The target is an MJ0042 family finger-like domain-containing protein from Micromonosporaceae, possibly a single domain of it.

Target sequence: MPPDMRLRCTVCGQDYLAPYRNTVNGERFLLCAECDSVWLPGDDTSRPSGHSLSTVFAGHQFRPDEGDWDLIEPVPDGG

Starting antibody Fv, numbered sequentially along each chain: VH: EVQLQQSGPELVKPGASVKMSCKASGYTLTNNVFHWVKQKPGQGLEWIGYIIVDFDITKYNEKFKGKATLTSDKSSSTAYMELSSLASEDSAVYYCARAYEPLALAYWGQGTLVTVSA VL: NIMMTQSPSSLAVSAGEKVTMSCKSSQSVLDALGIDDKLAWYQQKPGQSPKLLIYWASDRYSGVPDRFTGSGSGTDFTLTISSVQAEDLAVYYCHQYRRVYTFGGGTKLEIK

The two are predicted to dock like this:
Amino acid sequence: MPPDMRLRCTVCGQDYLAPYRNTVNGERFLLCAECDSVWLPGDDTSRPSGHSLSTVFAGHQFRPDEGDWDLIEPVPDGG
Amino acid sequence: EVQLQQSGPELVKPGASVKMSCKASGYTLTNNVFHWVKQKPGQGLEWIGYIIVDFDITKYNEKFKGKATLTSDKSSSTAYMELSSLASEDSAVYYCARAYEPLALAYWGQGTLVTVSA
Amino acid sequence: NIMMTQSPSSLAVSAGEKVTMSCKSSQSVLDALGIDDKLAWYQQKPGQSPKLLIYWASDRYSGVPDRFTGSGSGTDFTLTISSVQAEDLAVYYCHQYRRVYTFGGGTKLEIK
């Protein structure tokens, strides 16, 4: 894939953003897998995110051995 | 070019703490992220964690939570690592490193030798 | 955590010979898009800091001689030195930077 088609994380600069889905509520978001920063639909990816996986799931009642990453799934390239 | 200058060697006693520094110079326009890596004498590399200076965000290897504390000073482009409750297994060279472009660790400091005297 | 296993732990070859070394991860290091392997190789010469050789599994960092080739995908990766030089004496580490940054145990290369 051409590198200029990818969005670099504006928080850590160490990864590219990838689409994920919240399996609890079905919402899609962009995630930096390195620093867990989240851009919700409508967020400006050129600006640092105000969200993280922990803030997205702050009110969630986790099962034993369940973490934030267990509640999301990658969204395949829609191409 | 980015250069990383680390503080000098430390000789410390068991149970004490040590705080070391890593100062970036040269190009510092984006992504003030400092990684820390441990290398015991004659052994391999072990990632400790990083700090994102602009946002004061830290991430730790679980093995080093409670042992290492990462802080920074934005105005001086300096990152710090404090090691607590030192023991003989903490004797090592500690490197700071930065990713830039590419995303791997392209820039490394010279290392800080910590020796814990038994 | 993603565990990284390197083999062999050491080897010795004559200058001019071809060398291969292996790095295996316990989980895929491909990004979520399935495009880039977040795998790097480092060279550490005696008494020196590590130096980046290869990133994204196969891309040479600036200034790295073309005798160094990274290959592989997913969980199985190889560093190849096509014609070993005396200055290649080092320990070579693989490193995954998909999550929680894990290094392999290293492969020590000696030149006979």

All structures and effects on binding described here come from computation, not experiment.

## Design 1: VH A99R

With VH A99R in CDR-H3, the Fv is predicted to bind more tightly. The alanine only grazes target Q14, whereas arginine packs against it, hydrogen-bonds to its backbone and forms a salt bridge with target E34. Length and positive charge probably let one side chain serve both residues. This design becomes the template.

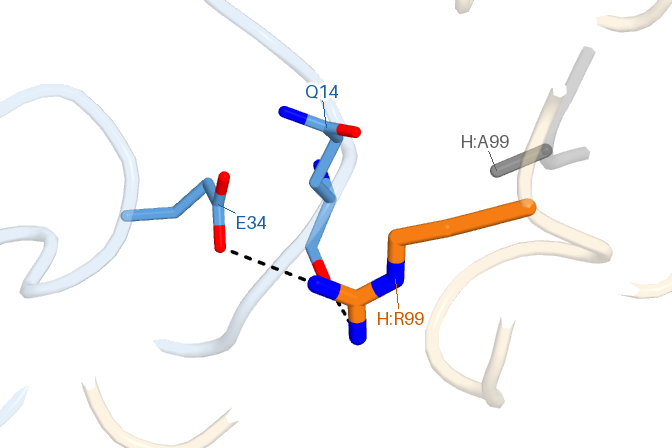
VH A99R beside target Q14 and E34, with the old side chain gray, the new one orange and target residues blue. The close-ups each come from a single predicted structure, whose polar contacts are dashed; the discussion ignores those that don't recur across predictions.

## Design 2: VL R99L

VL R99L in CDR-L3 leaves the modelled interaction about as strong as before. The arginine rests on target W69, while leucine finds no steady partner. Either that contact matters little, or new packing between VH P102 and target Q14 offsets its loss. The template stays.

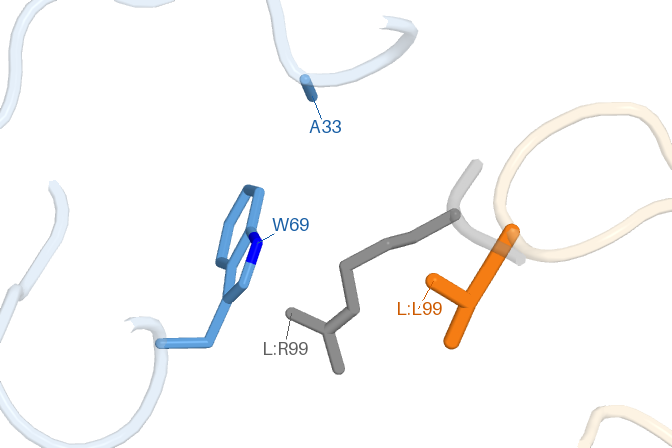
VL R99L with target A33 and W69.

## Design 3: VH I52M and VL R98N

Combining VH I52M and VL R98N gives a far poorer predicted binder. In the template, VH I52 packs against target C12 and VL R98 hydrogen-bonds to target Y20. The variant cannot be placed reliably, so its contacts are unknown and neither substitution can be singled out. Both are dropped.

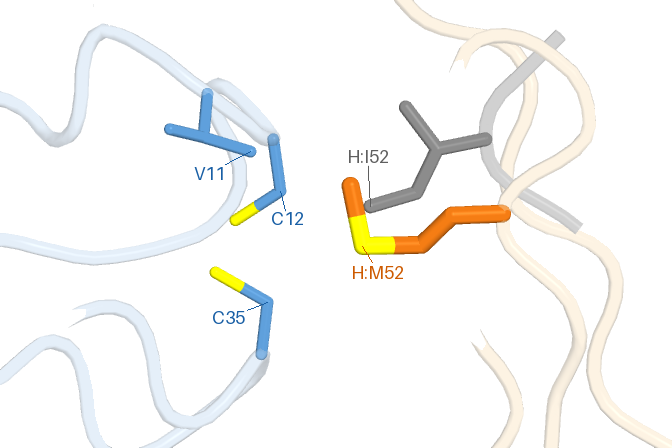
VH I52M with target V11, C12 and C35.

## Design 4: VH P102G and VL D36E

The modelled interface holds level with VH P102G and VL D36E. Glycine gives up the proline's packing on target R8 and Y16, though VH N31 now meets target Q14. In CDR-L1, glutamate keeps the aspartate's salt bridge to target R6, suggesting that either acid can serve. Neither substitution is kept.

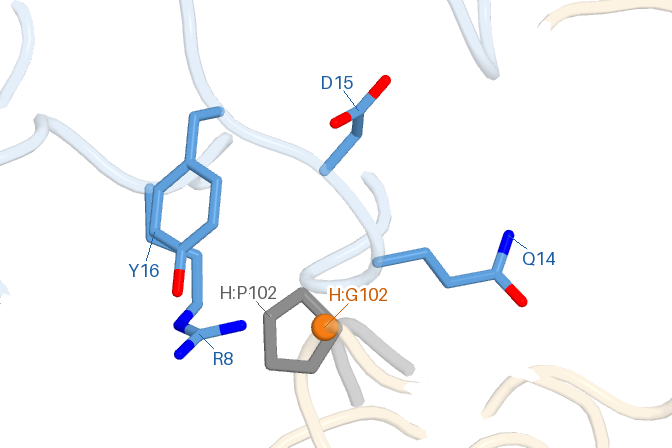
VH P102G with target R8, Q14, D15 and Y16.

## Design 5: VH P102G

On its own, VH P102G makes no appreciable difference to predicted binding. Packing on target R8 and Y16 again disappears, leaving a faint touch on target Q14. The proline ring apparently contributes little, and the template is unchanged.

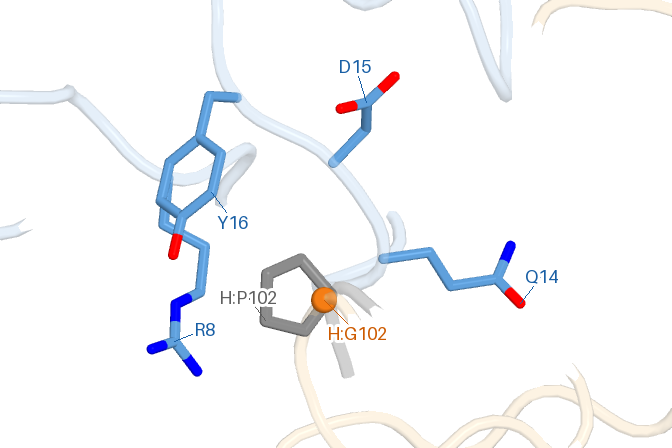
VH P102G, made alone, with target R8, Q14, D15 and Y16.

## Design 6: VH K59Y and VL K38S

With VH K59Y and VL K38S, the modelled interaction gets much weaker. In the template, VH K59 hydrogen-bonds to the target E34 backbone and pairs with target D36, while VL K38 pairs with target D15. Removing two positive charges that face acids is a plausible cause, but the variant has no dependable pose to confirm it. Both lysines stay.

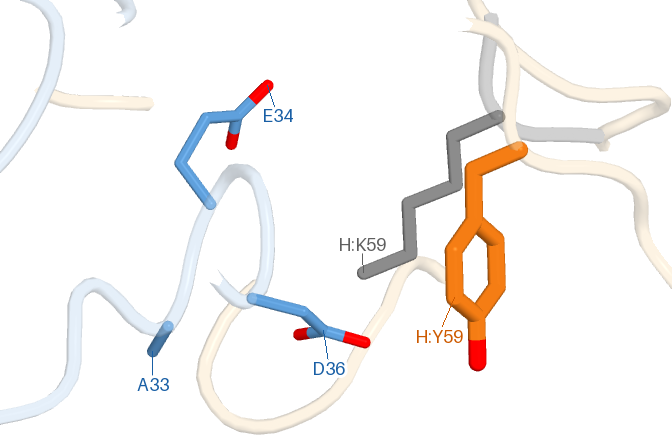
VH K59Y with target A33, E34 and D36.

## Design 7: VL L33V and VL R98Y

The Fv carrying VL L33V and VL R98Y is predicted to bind more weakly. The leucine lies against target R6 and A18, and the arginine hydrogen-bonds to target Y20. A shorter valine might fall short of its partners, but the variant's placement is uncertain and either substitution could be responsible. The pair is discarded.

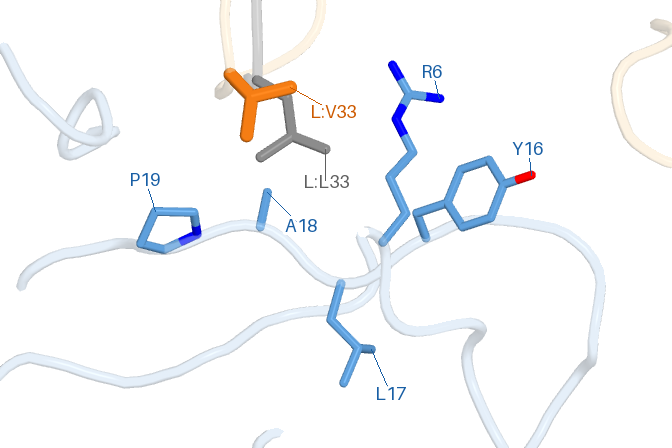
VL L33V with target R6, Y16, L17, A18 and P19.

## Design 8: VH V33F and VH R99Y

When VH V33F joins VH R99Y, the modelled interface deteriorates sharply. Both original residues pack on target Q14, with the valine also touching target C12. Two aromatic rings may crowd this spot, and tyrosine cannot replace the arginine's salt bridge to target E34. With no trustworthy pose, these remain inferences. The template stands.

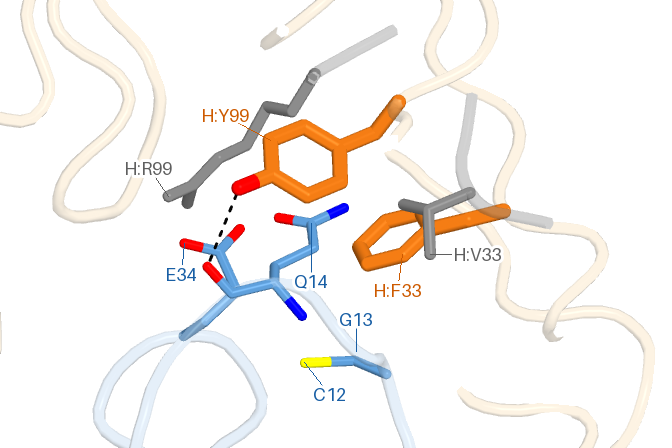
VH R99Y and VH V33F with target C12, G13, Q14 and E34.

## Design 9: VH R99N and VL A32L

VH R99N together with VL A32L makes a much poorer predicted binder. Asparagine lacks the reach and charge that let arginine span target Q14 and E34, and leucine adds bulk where alanine sits against target Y20. Either could hurt, and the modelled complex is too uncertain to say which. Neither is carried forward.

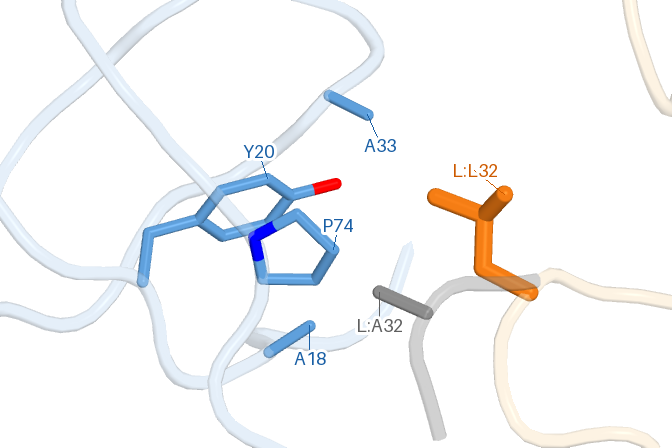
VL A32L with target A18, Y20, A33 and P74.

## Design 10: VH Y50F and VH I52L

Predicted binding is essentially unchanged by VH Y50F and VH I52L in CDR-H2. Phenylalanine still packs on target E34 and C35 but loses the hydrogen bond to the E34 backbone. Leucine keeps target C12 and adds V11. New hydrogen bonds from VH N31 and VH K59 to the target backbone may help compensate. The template is retained.

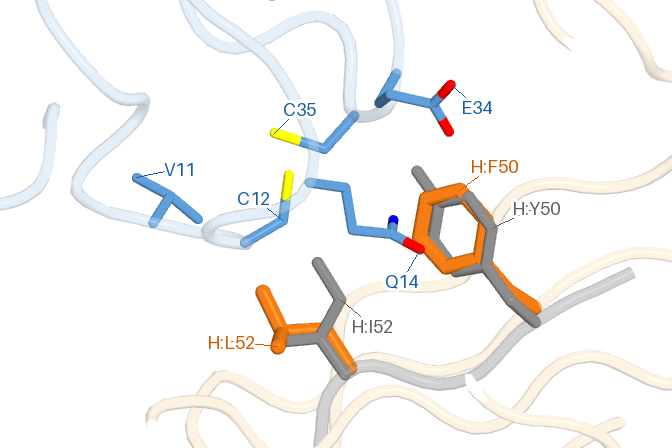
VH Y50F and VH I52L with target V11, C12, Q14, E34 and C35.

## Design 11: VH N31G and VL L33Q

With VH N31G and VL L33Q, the modelled interaction gets stronger. Glutamine keeps the leucine's packing on target R6 and trades contact with target A18 for a hydrogen bond to the target L17 backbone. Glycine, like the asparagine, hardly touches the target, but neighbouring VH T30 now packs on target T10, C12 and G13, perhaps because CDR-H1 can settle closer. The credit cannot be divided, and both substitutions enter the template.

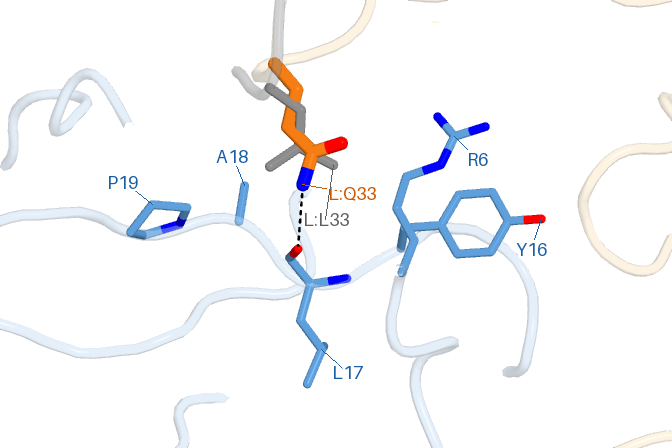
VL L33Q with target R6, Y16, L17, A18 and P19.

## Design 12: VL R98K

VL R98K yields neither a better nor a poorer predicted binder. In this template the arginine only brushes target Y20 and A33, so little seems lost when lysine makes no steady contact. VL Q33 also swaps its hydrogen bond to target L17 for packing on target A18. The arginine stays.

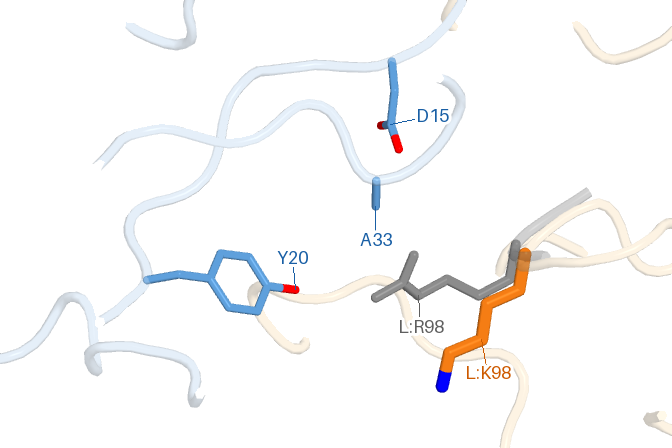
VL R98K with target D15, Y20 and A33.

## Design 13: VH P102I

The modelled interface improves with VH P102I. Proline now only skims target R8 and Y16, whereas isoleucine packs against both and against target D15. VH E101 gains a salt bridge to target R8 as VH Y100 loses its contacts there. Since glycine made no difference earlier, the larger hydrophobic side chain probably fills space that proline left underused. This is the new template.

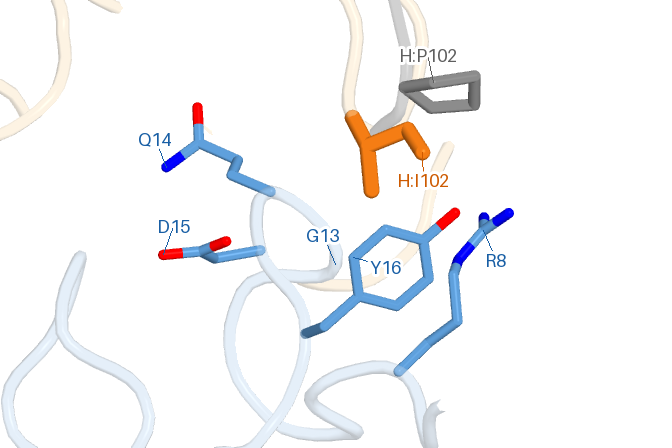
VH P102I with target R8, G13, Q14, D15 and Y16.

## Design 14: VL V29I and VL I35Y

The Fv with VL V29I and VL I35Y is predicted to bind about as tightly as the template. VL position 29 has no steady target contact with either residue. Tyrosine keeps the packing on target R6 and adds a hydrogen bond to target D77, but VL D31 loses its salt bridge to R6. Gains and losses around CDR-L1 may cancel, and neither substitution is adopted.

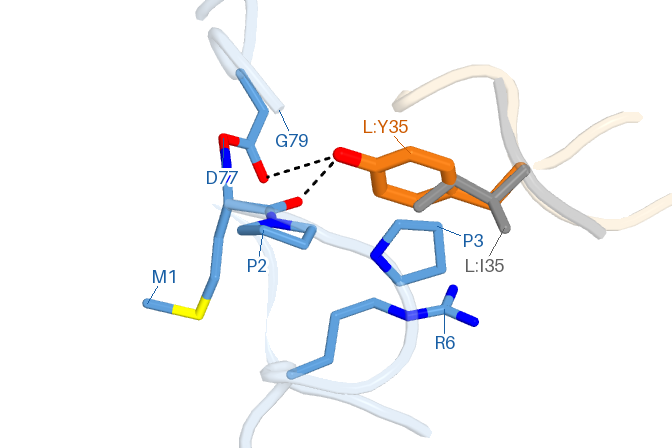
VL I35Y with target M1, P2, P3, R6, D77 and G79.

## Design 15: VH F55M

After VH F55M, the modelled interaction gets weaker. Both side chains pack on target V11 and P48, so their partners alone do not explain the result. A flat, rigid ring may fit better than a flexible chain, and VH T30 and VH E101 also lose some packing. Phenylalanine is kept.

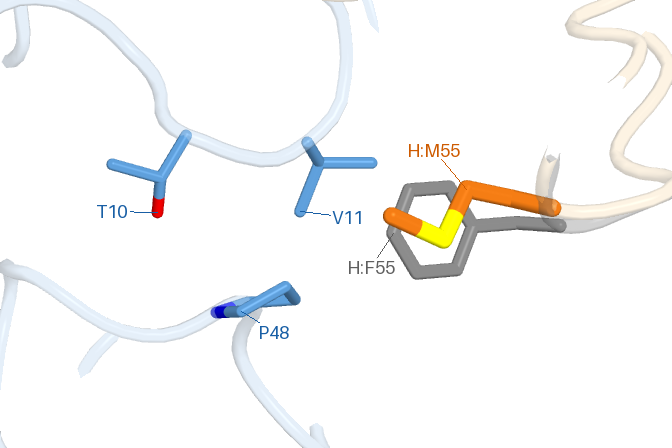
VH F55M with target T10, V11 and P48.

## Design 16: VH V33I and VL Y101Q

The design with VH V33I and VL Y101Q is predicted to bind far more weakly. Isoleucine keeps the valine's contacts with target C12 and Q14, while glutamine preserves the hydrogen bond to target E34 but loses the tyrosine's packing on it. VH R99 also loses its hydrogen bond to the target Q14 backbone. Crowding near Q14, the missing ring or both could be responsible, and the template stays.

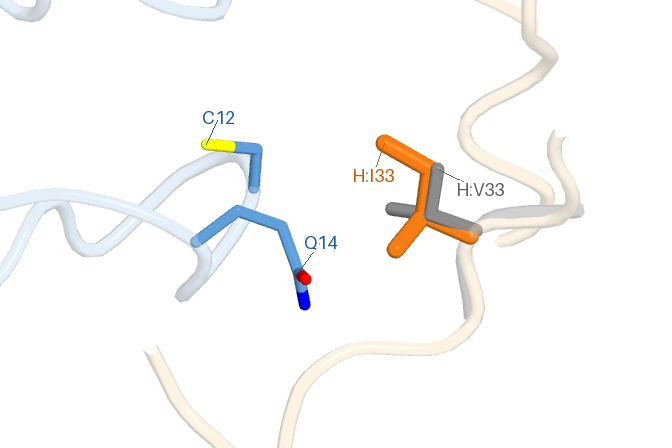
VH V33I with target C12 and Q14.

## What the predictions favor

Design 13 is the best overall, carrying VH N31G, VH A99R, VH P102I and VL L33Q. It is a far better predicted binder than the starting Fv, and its interface is modelled with moderate confidence.

Final sequence: VH: EVQLQQSGPELVKPGASVKMSCKASGYTLTGNVFHWVKQKPGQGLEWIGYIIVDFDITKYNEKFKGKATLTSDKSSSTAYMELSSLASEDSAVYYCARRYEILALAYWGQGTLVTVSA VL: NIMMTQSPSSLAVSAGEKVTMSCKSSQSVLDAQGIDDKLAWYQQKPGQSPKLLIYWASDRYSGVPDRFTGSGSGTDFTLTISSVQAEDLAVYYCHQYRRVYTFGGGTKLEIK

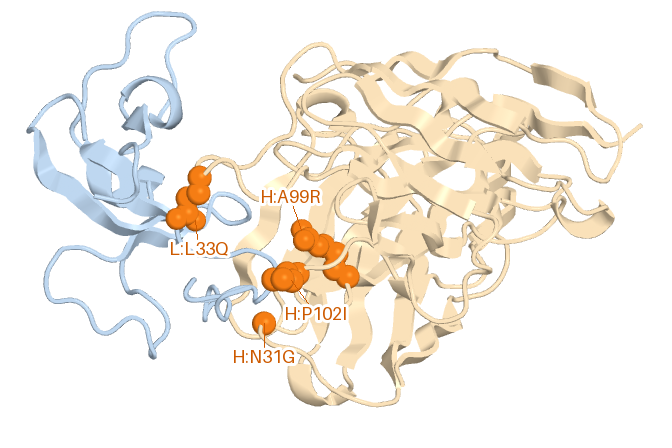
The whole final complex, with the target pale blue, the binder pale orange and side chains that differ from the start as orange spheres.

The clearest preferences lie in CDR-H3: a long, positive arginine at VH 99 to link target Q14 and E34, and a hydrophobic isoleucine at VH 102 against target R8, D15 and Y16. Around them, VH V33 and VH H35 meet target Q14, while the rings of VH Y50 and VL Y101 pack on target E34. In CDR-H2, the predictions favor an aromatic side chain at VH 55 over target V11 and P48, and tolerate leucine at VH 52 alongside phenylalanine at VH 50.

Complementary charges complete the modelled interface. VH E101 faces target R8, VL D31 and VL D36 face target R6, and VL K38 faces target D15. Glycine at VH 31 and glutamine at VL 33 are favored as a pair, although the glutamine's backbone hydrogen bond is absent from the final model.

The predictions argue against methionine at VH 55. They also caution against replacing VH R99, enlarging VH V33, removing the VL Y101 ring or neutralizing VH K59 and VL K38, though each of these was tried only alongside another substitution.